# Editing a minibinder against D,D-heptose 1,7-bisphosphate phosphatase

The target is bacterial D,D-heptose 1,7-bisphosphate phosphatase.

Target sequence: MKVIFLDRDGVINRDRPDHVKAWSEFEFLPGSLEAIRLLSNNGYSIILITNQSAVNRRLITEKGLAIIHERMIRRIEETGGRIEAIYFCPHTPDQGCECRKPKPGLIYKAQADYKLDLSKTCMIGDSLKDIECGWKAGCGKTVLVRTGKGKKTEPLLQKDGPKPDFIADDLLAAGKWLLT

Starting binder: MTEERARRLFARYIDEFEERAGDNPVELELVPTVDERGEEEFLFAITSTAPNGAVWQLFRQVSLAELLA

Here is the predicted structure of the unmutated complex.
């Protein structure tokens, strides 16, 4: 099973500083649907790994988040893509959980559920939290996209810290790189 | 009542999900919503919460007519 771990906000959809709180606030980034279709049709299973603190901030209910995710998956499937599973952390940064990125707990849960060899997986995200999460988990590759927070993240990459294996302009470019 | 109907419609899928979840709690929820045409539908949500707080989530859509049949 070839798995890509994929961040949601800033990678699939436009990142919002005030959080995505309803389907009406969810906007696919250009090329994201095509990228998911491309990867799905070339032997990859895509698993979402996302921090959703809006839940515990009471900006959206778990039911509200489920509606957003169902609508997102419906649009992805209509374009020929597929999402294998969604793993999310509902906690705020100050709640001290083990699952909020950059902690690797969401990836470890997916690993247990799908019996994954993490050295053969890739984590794609737009922030330092995503690159560090993949690195801590033991993902074989990490990719930074310049959408979302990625342009601000790129200059923050430390010489002695985890480095992405590739920096892509967007998810479609990341997908094309993985297939070469 | 309506949950029982949904469980029967998706029994095989539920069984596979619960098998994968193992000892972790599984929550099954029927969420009312509307489709893009404004017609009533239900989202059948299956979630599992791990001890570390991670939430695994999958979905199936059920129309009101199918649920009440």

All structures here are model-generated, and their binding effects are predicted rather than measured.

Step 1. What does A50G do to the binder's second strand, where Ala50 rests against target Lys109? Prediction: The edit is expected to be deleterious, so the starting binder remains the baseline. No reliable bound structure emerges. Glycine removes the contacting methyl group and probably loosens the strand.

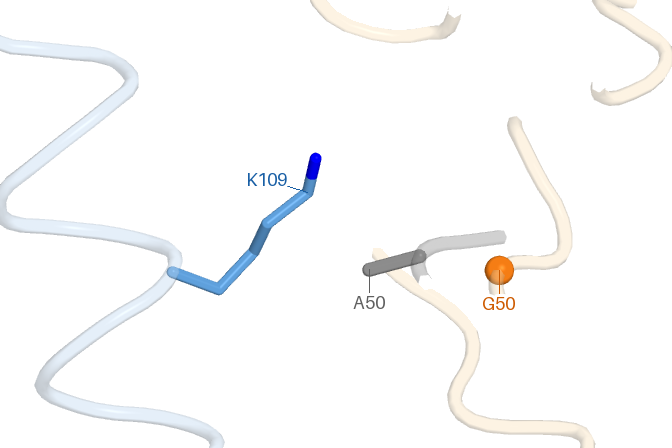
A50G beside target Lys109, with the old side chain in gray, the new residue in orange and the target in blue. Each close-up shows one of several predicted models, with close polar atoms joined by dashes; the text counts only contacts that most of the models share.

Step 2. Binder Asn52 reaches from a loop to hydrogen-bond with the backbone of target Gly105. How does N52G fare? Prediction: Computed affinity falls, and the binder's placement becomes uncertain. Glycine has no amide side chain, so the loop may lose an anchor.

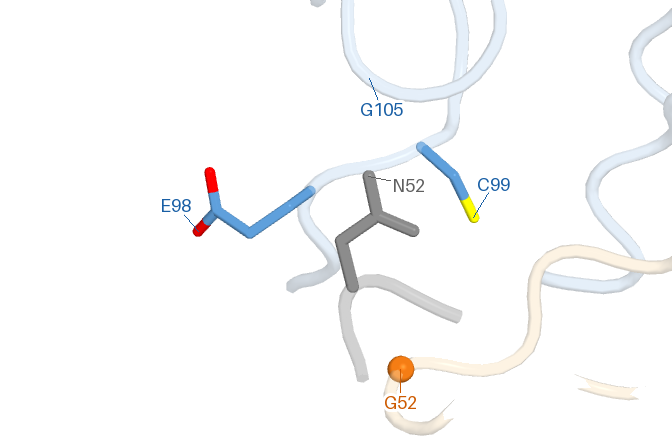
N52G near target Glu98, Cys99 and Gly105.

Step 3. What about L43V, which shortens a second-strand residue lying against Ala66, Ile67 and Glu70 on a target helix? Prediction: Modelled affinity rises, and this becomes the baseline. Val43 still meets target Ile67 and Glu70, while binder Thr33 now touches Ile67 too. Valine favors strands, and its smaller size may let the sheet sit better against the helix.

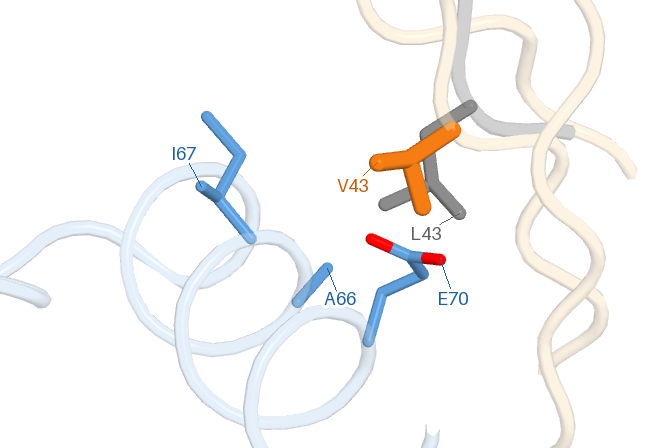
L43V against target Ala66, Ile67 and Glu70.

Step 4. On the binder's third strand, Trp56 contacts target Tyr87, Asp113 and Tyr114, Leu58 meets target Ala85, and Phe59 covers target Ala66, His69, Glu70 and Ile73. What follows from W56A+L58P+F59V? Prediction: The set is expected to be neutral and is not kept. Ala56 retains only Tyr87, Pro58 has no lasting contact, and Val59 lies against target Ile73 and Ile83 through Ala85 and Ile86. Opposing effects may cancel.

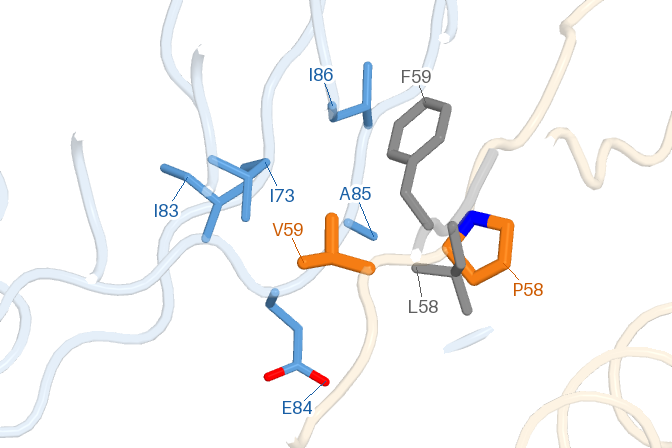
F59V and L58P near target Ile73, Ala85 and Ile86, with the old binder laid onto the new pose.

Step 5. What does W56I do alone, replacing the ring that hydrogen-bonds to target Tyr87 and touches Asp113 and Tyr114? Prediction: Computed affinity is about the same, and the baseline stands. Ile56 sits against target Tyr87 and Lys109, suggesting that the large ring is dispensable.

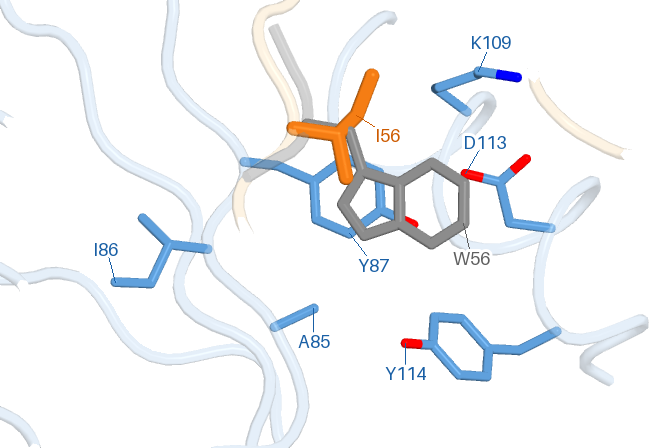
W56I among target Tyr87, Lys109, Asp113 and Tyr114.

Step 6. Binder Val55 pairs its backbone with target Phe88 and nestles against that residue and Pro90. How does V55W compare? Prediction: The edit is expected to be strongly deleterious, with no convincing complex. Tryptophan is probably too bulky for a spot where binder and target strands must come close enough to hydrogen-bond.

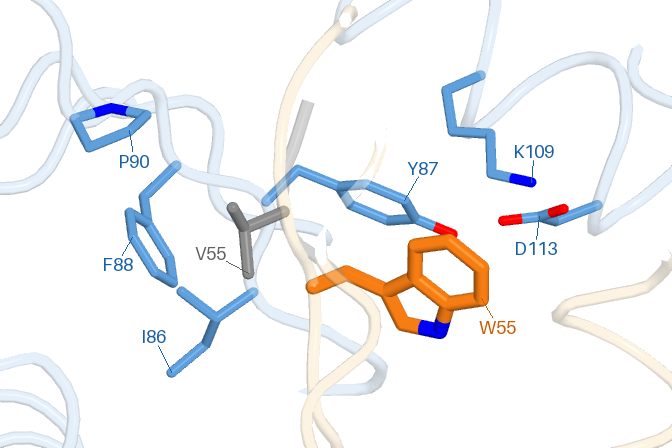
V55W near target Tyr87, Phe88 and Pro90.

Step 7. In the binder's sheet, Glu41 forms salt bridges with target Arg71 and Arg74, Ala45 grazes target Ala66, and Ala54 touches target Lys109. What comes of E41K+A45D+A54M? Prediction: Modelled affinity falls, and no dependable pose remains. Placing lysine opposite two arginines is a plausible cause, though the three edits cannot be separated.

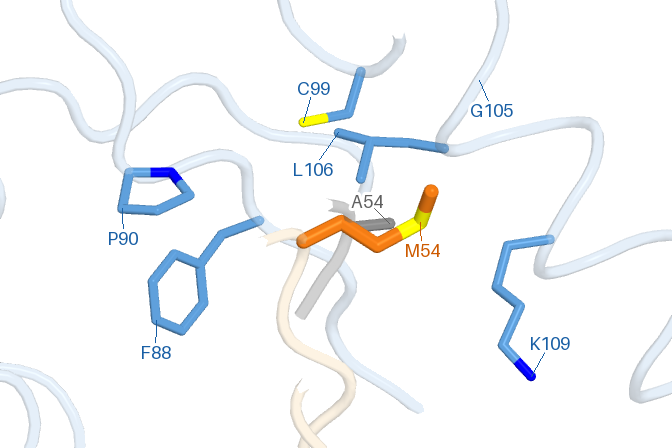
A54M near target Phe88, Leu106 and Lys109.

Step 8. How does E41K+V55A+L58Y fare, changing the binder residues that face the target's arginine pair, Phe88 and Pro90, and Ala85, respectively? Prediction: Computed affinity drops sharply. The binder cannot be placed with confidence. Charge repulsion and lost packing at position 55 could both contribute, as could the tyrosine.

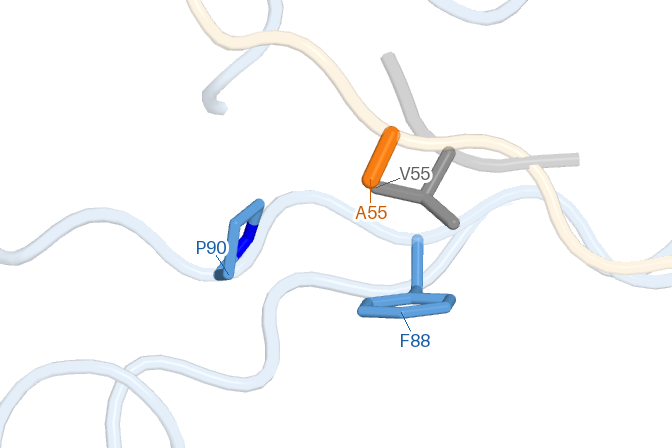
V55A beside target Phe88 and Pro90.

Step 9. Binder Glu41 attracts target Arg71 and Arg74 but also lies near the like-charged Glu70. What happens when E41Y removes its charge? Prediction: The change is expected to be deleterious, and the bound arrangement is uncertain. The salt bridges apparently outweigh the repulsion, although tyrosine's bulk may also matter.

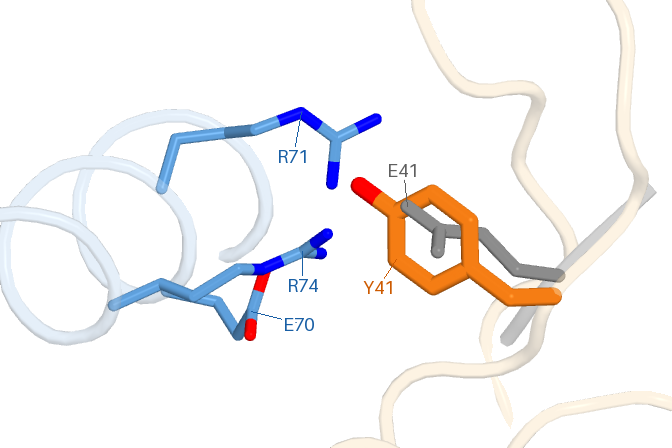
E41Y near target Glu70, Arg71 and Arg74, with the variant laid onto the earlier design's pose.

Step 10. What does F59V do by itself, removing the ring that covers target Ala66, His69, Glu70 and Ile73? Prediction: Modelled affinity rises greatly, and the edit joins L43V in the baseline. Val59 keeps those partners except Ile73. Binder Val43 now reaches target Ala66, and binder Arg20 bonds to the backbone of target Asp113. A compact side chain likely seats the sheet better, a benefit that the accompanying edits in step 4 seem to mask, perhaps because proline disrupts strands.

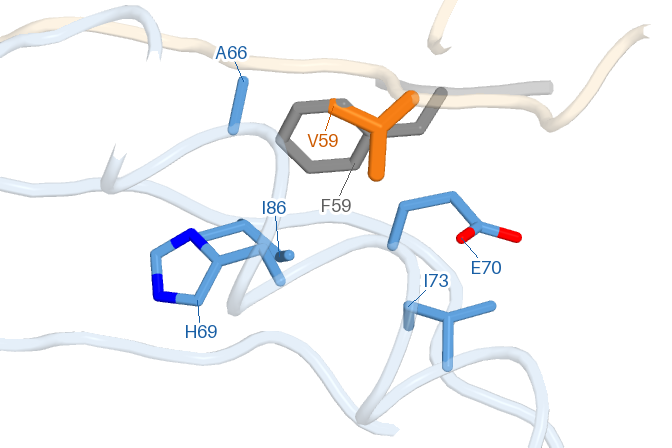
F59V against target Ala66, His69, Glu70 and Ile73.

Step 11. Arg20 on the binder's helix contacts target Asp113 and Tyr114. On the first strand, Val34 bonds through its backbone to target Arg71, which binder Asp35 only brushes. What is the effect of R20K+V34Y+D35W? Prediction: Computed affinity falls. Tyr34 keeps the backbone bond, but Lys20 scarcely reaches the target. Trp35 lies against target Arg71 and Arg74, and binder Glu41 loses its bridge to Arg71. Either loss might be responsible.

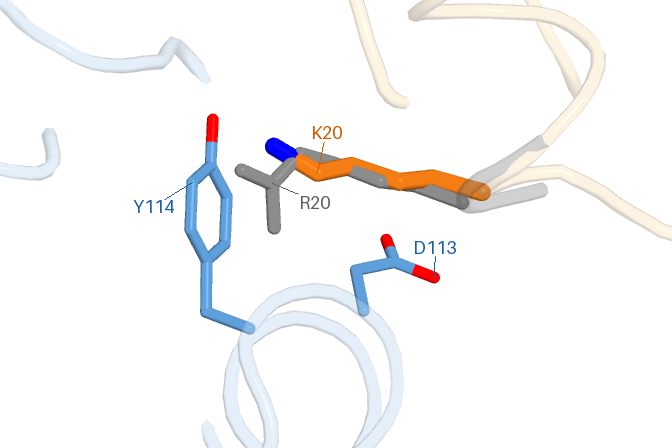
R20K beside target Asp113 and Tyr114.

Step 12. Val31, on the binder's first strand, leans on target Lys63 and Ile67. How does V31E turn out? Prediction: It is expected to be deleterious. Glu31 touches the same residues, but binder Thr33 loses contact with Ile67. Holding a charge against nonpolar isoleucine may cost more than the nearby lysine repays.

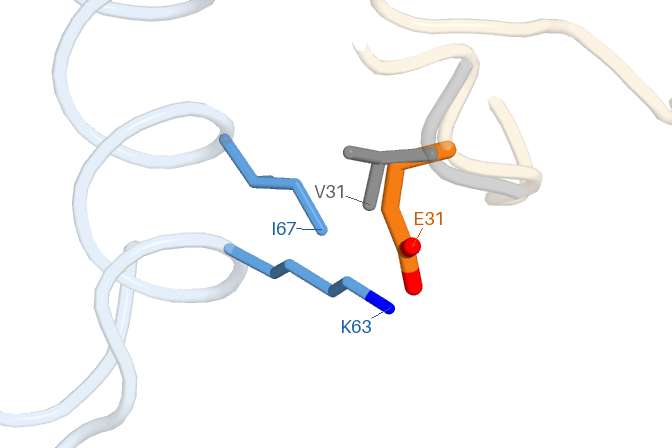
V31E against target Lys63 and Ile67.

Step 13. Binder Asn24 sits in a loop at the edge of target Lys109, Val55 meets target Phe88 and Pro90, and Trp56 spans target Tyr87, Asp113 and Tyr114. What does N24D+V55I+W56A bring? Prediction: The combination is expected to be beneficial, and all three edits enter the baseline. Asp24 forms a salt bridge with Lys109, despite lying near Asp113. Ile55 preserves valine's contacts, Ala56 touches Tyr87 and Lys109, and binder Ser48 gains a hydrogen bond to Lys109. Fuller engagement of that lysine may explain the gain, but no single edit can be credited.

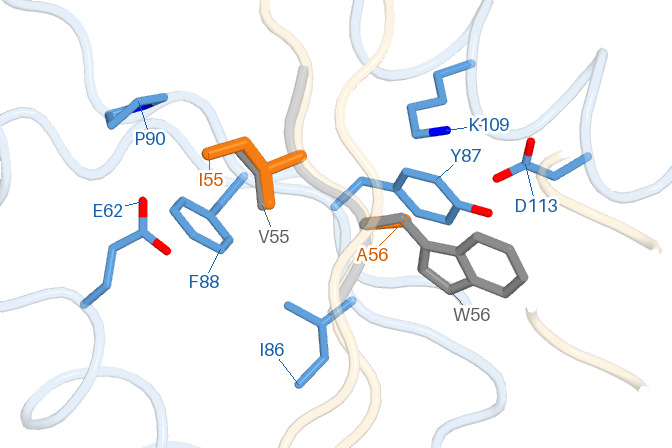
V55I and W56A near target Tyr87, Phe88, Pro90 and Lys109.

Step 14. Binder Ile55 contacts target Phe88 and Pro90, Ala56 meets target Tyr87 and Lys109, and Val59 faces target Ala66, His69 and Glu70. What about I55L+A56S+V59R? Prediction: Modelled affinity falls steeply. Leu55 and Ser56 keep the same partners, while Arg59 trades Ala66 for target Ile86, and binder Gln57 loses its hydrogen bond to His69. Arginine may crowd the helix, and losing two beta-branched residues may destabilize the strand.

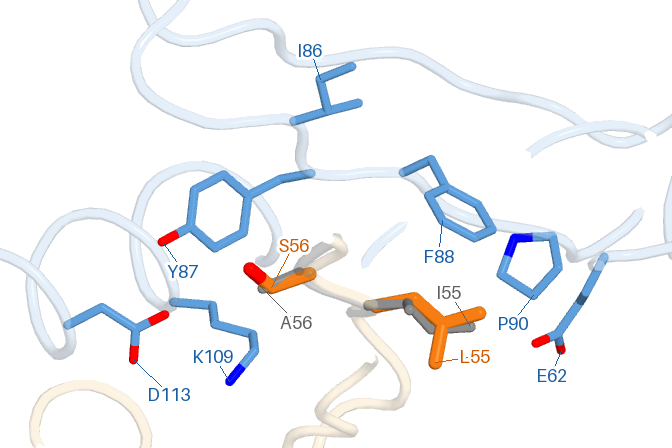
I55L and A56S near target Tyr87, Phe88, Pro90 and Lys109.

Step 15. Binder Ala21 skims target Asp113 from the helix, Ala56 touches target Tyr87 and Lys109, and Gln57 bonds to target His69 and the Ile86 backbone beside Phe88. How does A21N+A56S+Q57Y compare? Prediction: The set is expected to be deleterious. Asn21 bonds to Lys109, and Tyr57 adds a bond to the backbone of target Leu65. However, binder positions 48 and 56 lose Lys109, and Val43 loses target Ala66. The new contacts may displace more useful ones.

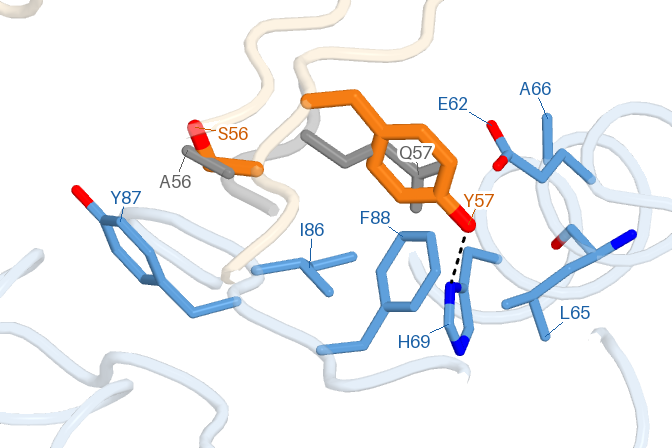
Q57Y and A56S near target Leu65, His69, Ile86 and Tyr87.

Step 16. Binder Arg20 contacts target Asp113 and Tyr114, while Ser48 and Ala56 both meet target Lys109, the latter also touching Tyr87. What results from R20Y+S48Y+A56K? Prediction: Computed affinity declines. Tyr20 bonds to the Asp113 backbone, Tyr48 rests on Lys109, and Lys56 bonds to Tyr87 and pairs with Asp113. Lys109 loses its hydrogen bond to position 48 and its salt bridge to binder Asp24, which may outweigh the additions.

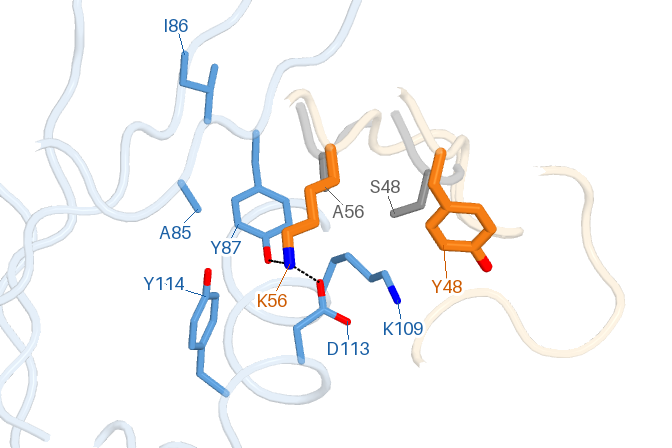
A56K and S48Y near target Tyr87, Lys109 and Asp113.

Step 17. What does A56Q do, lengthening the small residue beside target Tyr87 and Lys109? Prediction: The edit is expected to be neutral, so alanine stays. Gln56 hydrogen-bonds to Tyr87 but gives up Lys109. As in step 5, this position seems to tolerate quite different side chains.

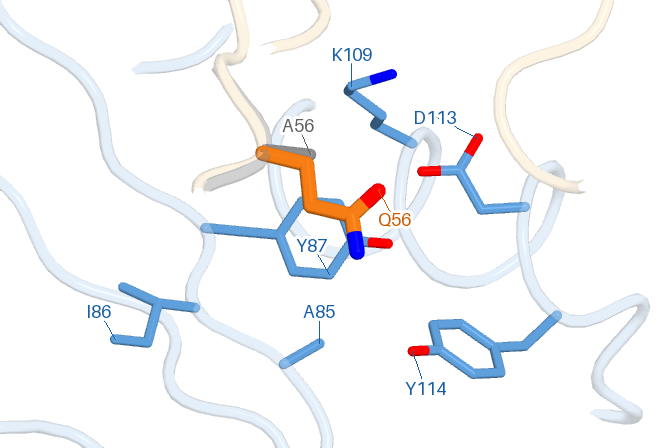
A56Q near target Tyr87, Lys109 and Asp113.

Step 18. Binder Thr33 touches target Ile67, Ser48 bonds to target Lys109, and Ala54 tucks against target Leu106 and Lys109. How does T33F+S48E+A54E fare? Prediction: Modelled affinity falls a long way, leaving no trustworthy pose. Although glutamate complements lysine, a charge may fit poorly beside Leu106, and Phe33 could crowd the target helix. The individual effects are unresolved.

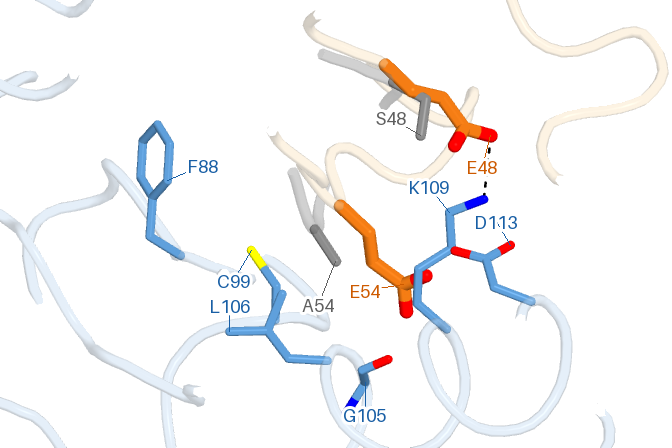
A54E and S48E near target Phe88, Leu106 and Lys109.

The best design overall is the baseline from step 13. It carries N24D+L43V+V55I+W56A+F59V, and its predicted affinity is far above that of the starting binder.

Final binder: MTEERARRLFARYIDEFEERAGDDPVELELVPTVDERGEEEFVFAITSTAPNGAIAQLVRQVSLAELLA

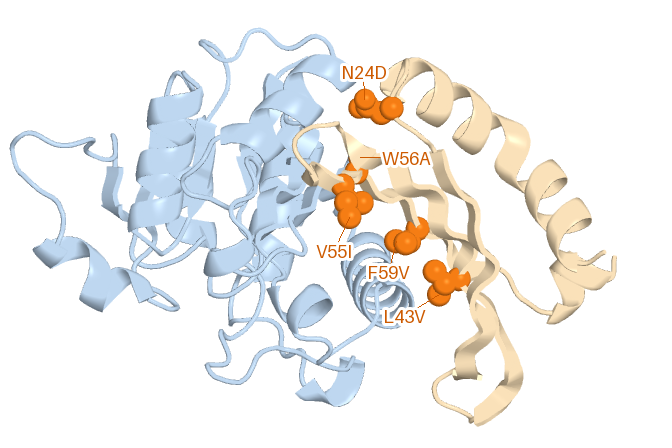
The final complex, with the target in pale blue, the binder in pale orange and side chains that differ from the start as orange spheres.

For this target, the predictions favor a sheet that presents compact, nonpolar side chains to the helix around target Ala66, Ile67 and Glu70. Valine at binder positions 59 and 43 has the clearest support, and valine is preferred to glutamate at 31. Binder positions 55 and 57 pair their backbones with target Phe88 and Ile86, with isoleucine or valine suiting 55 and glutamine at 57 reaching target His69.

Around this core, the predictions favor binder Glu41 opposite target Arg71 and Arg74, and binder Asn52 bonding to target Gly105. The best model also sets binder Arg20 against target Asp113 and Tyr114 and surrounds target Lys109 with binder Asp24, Ser48, Ala50 and Ala54, though of these only Ala50 is tested alone. Position 56 is permissive. The models argue against glycine at 50 or 52, bulky residues at 55 or 59, and giving up the negative charge at 41.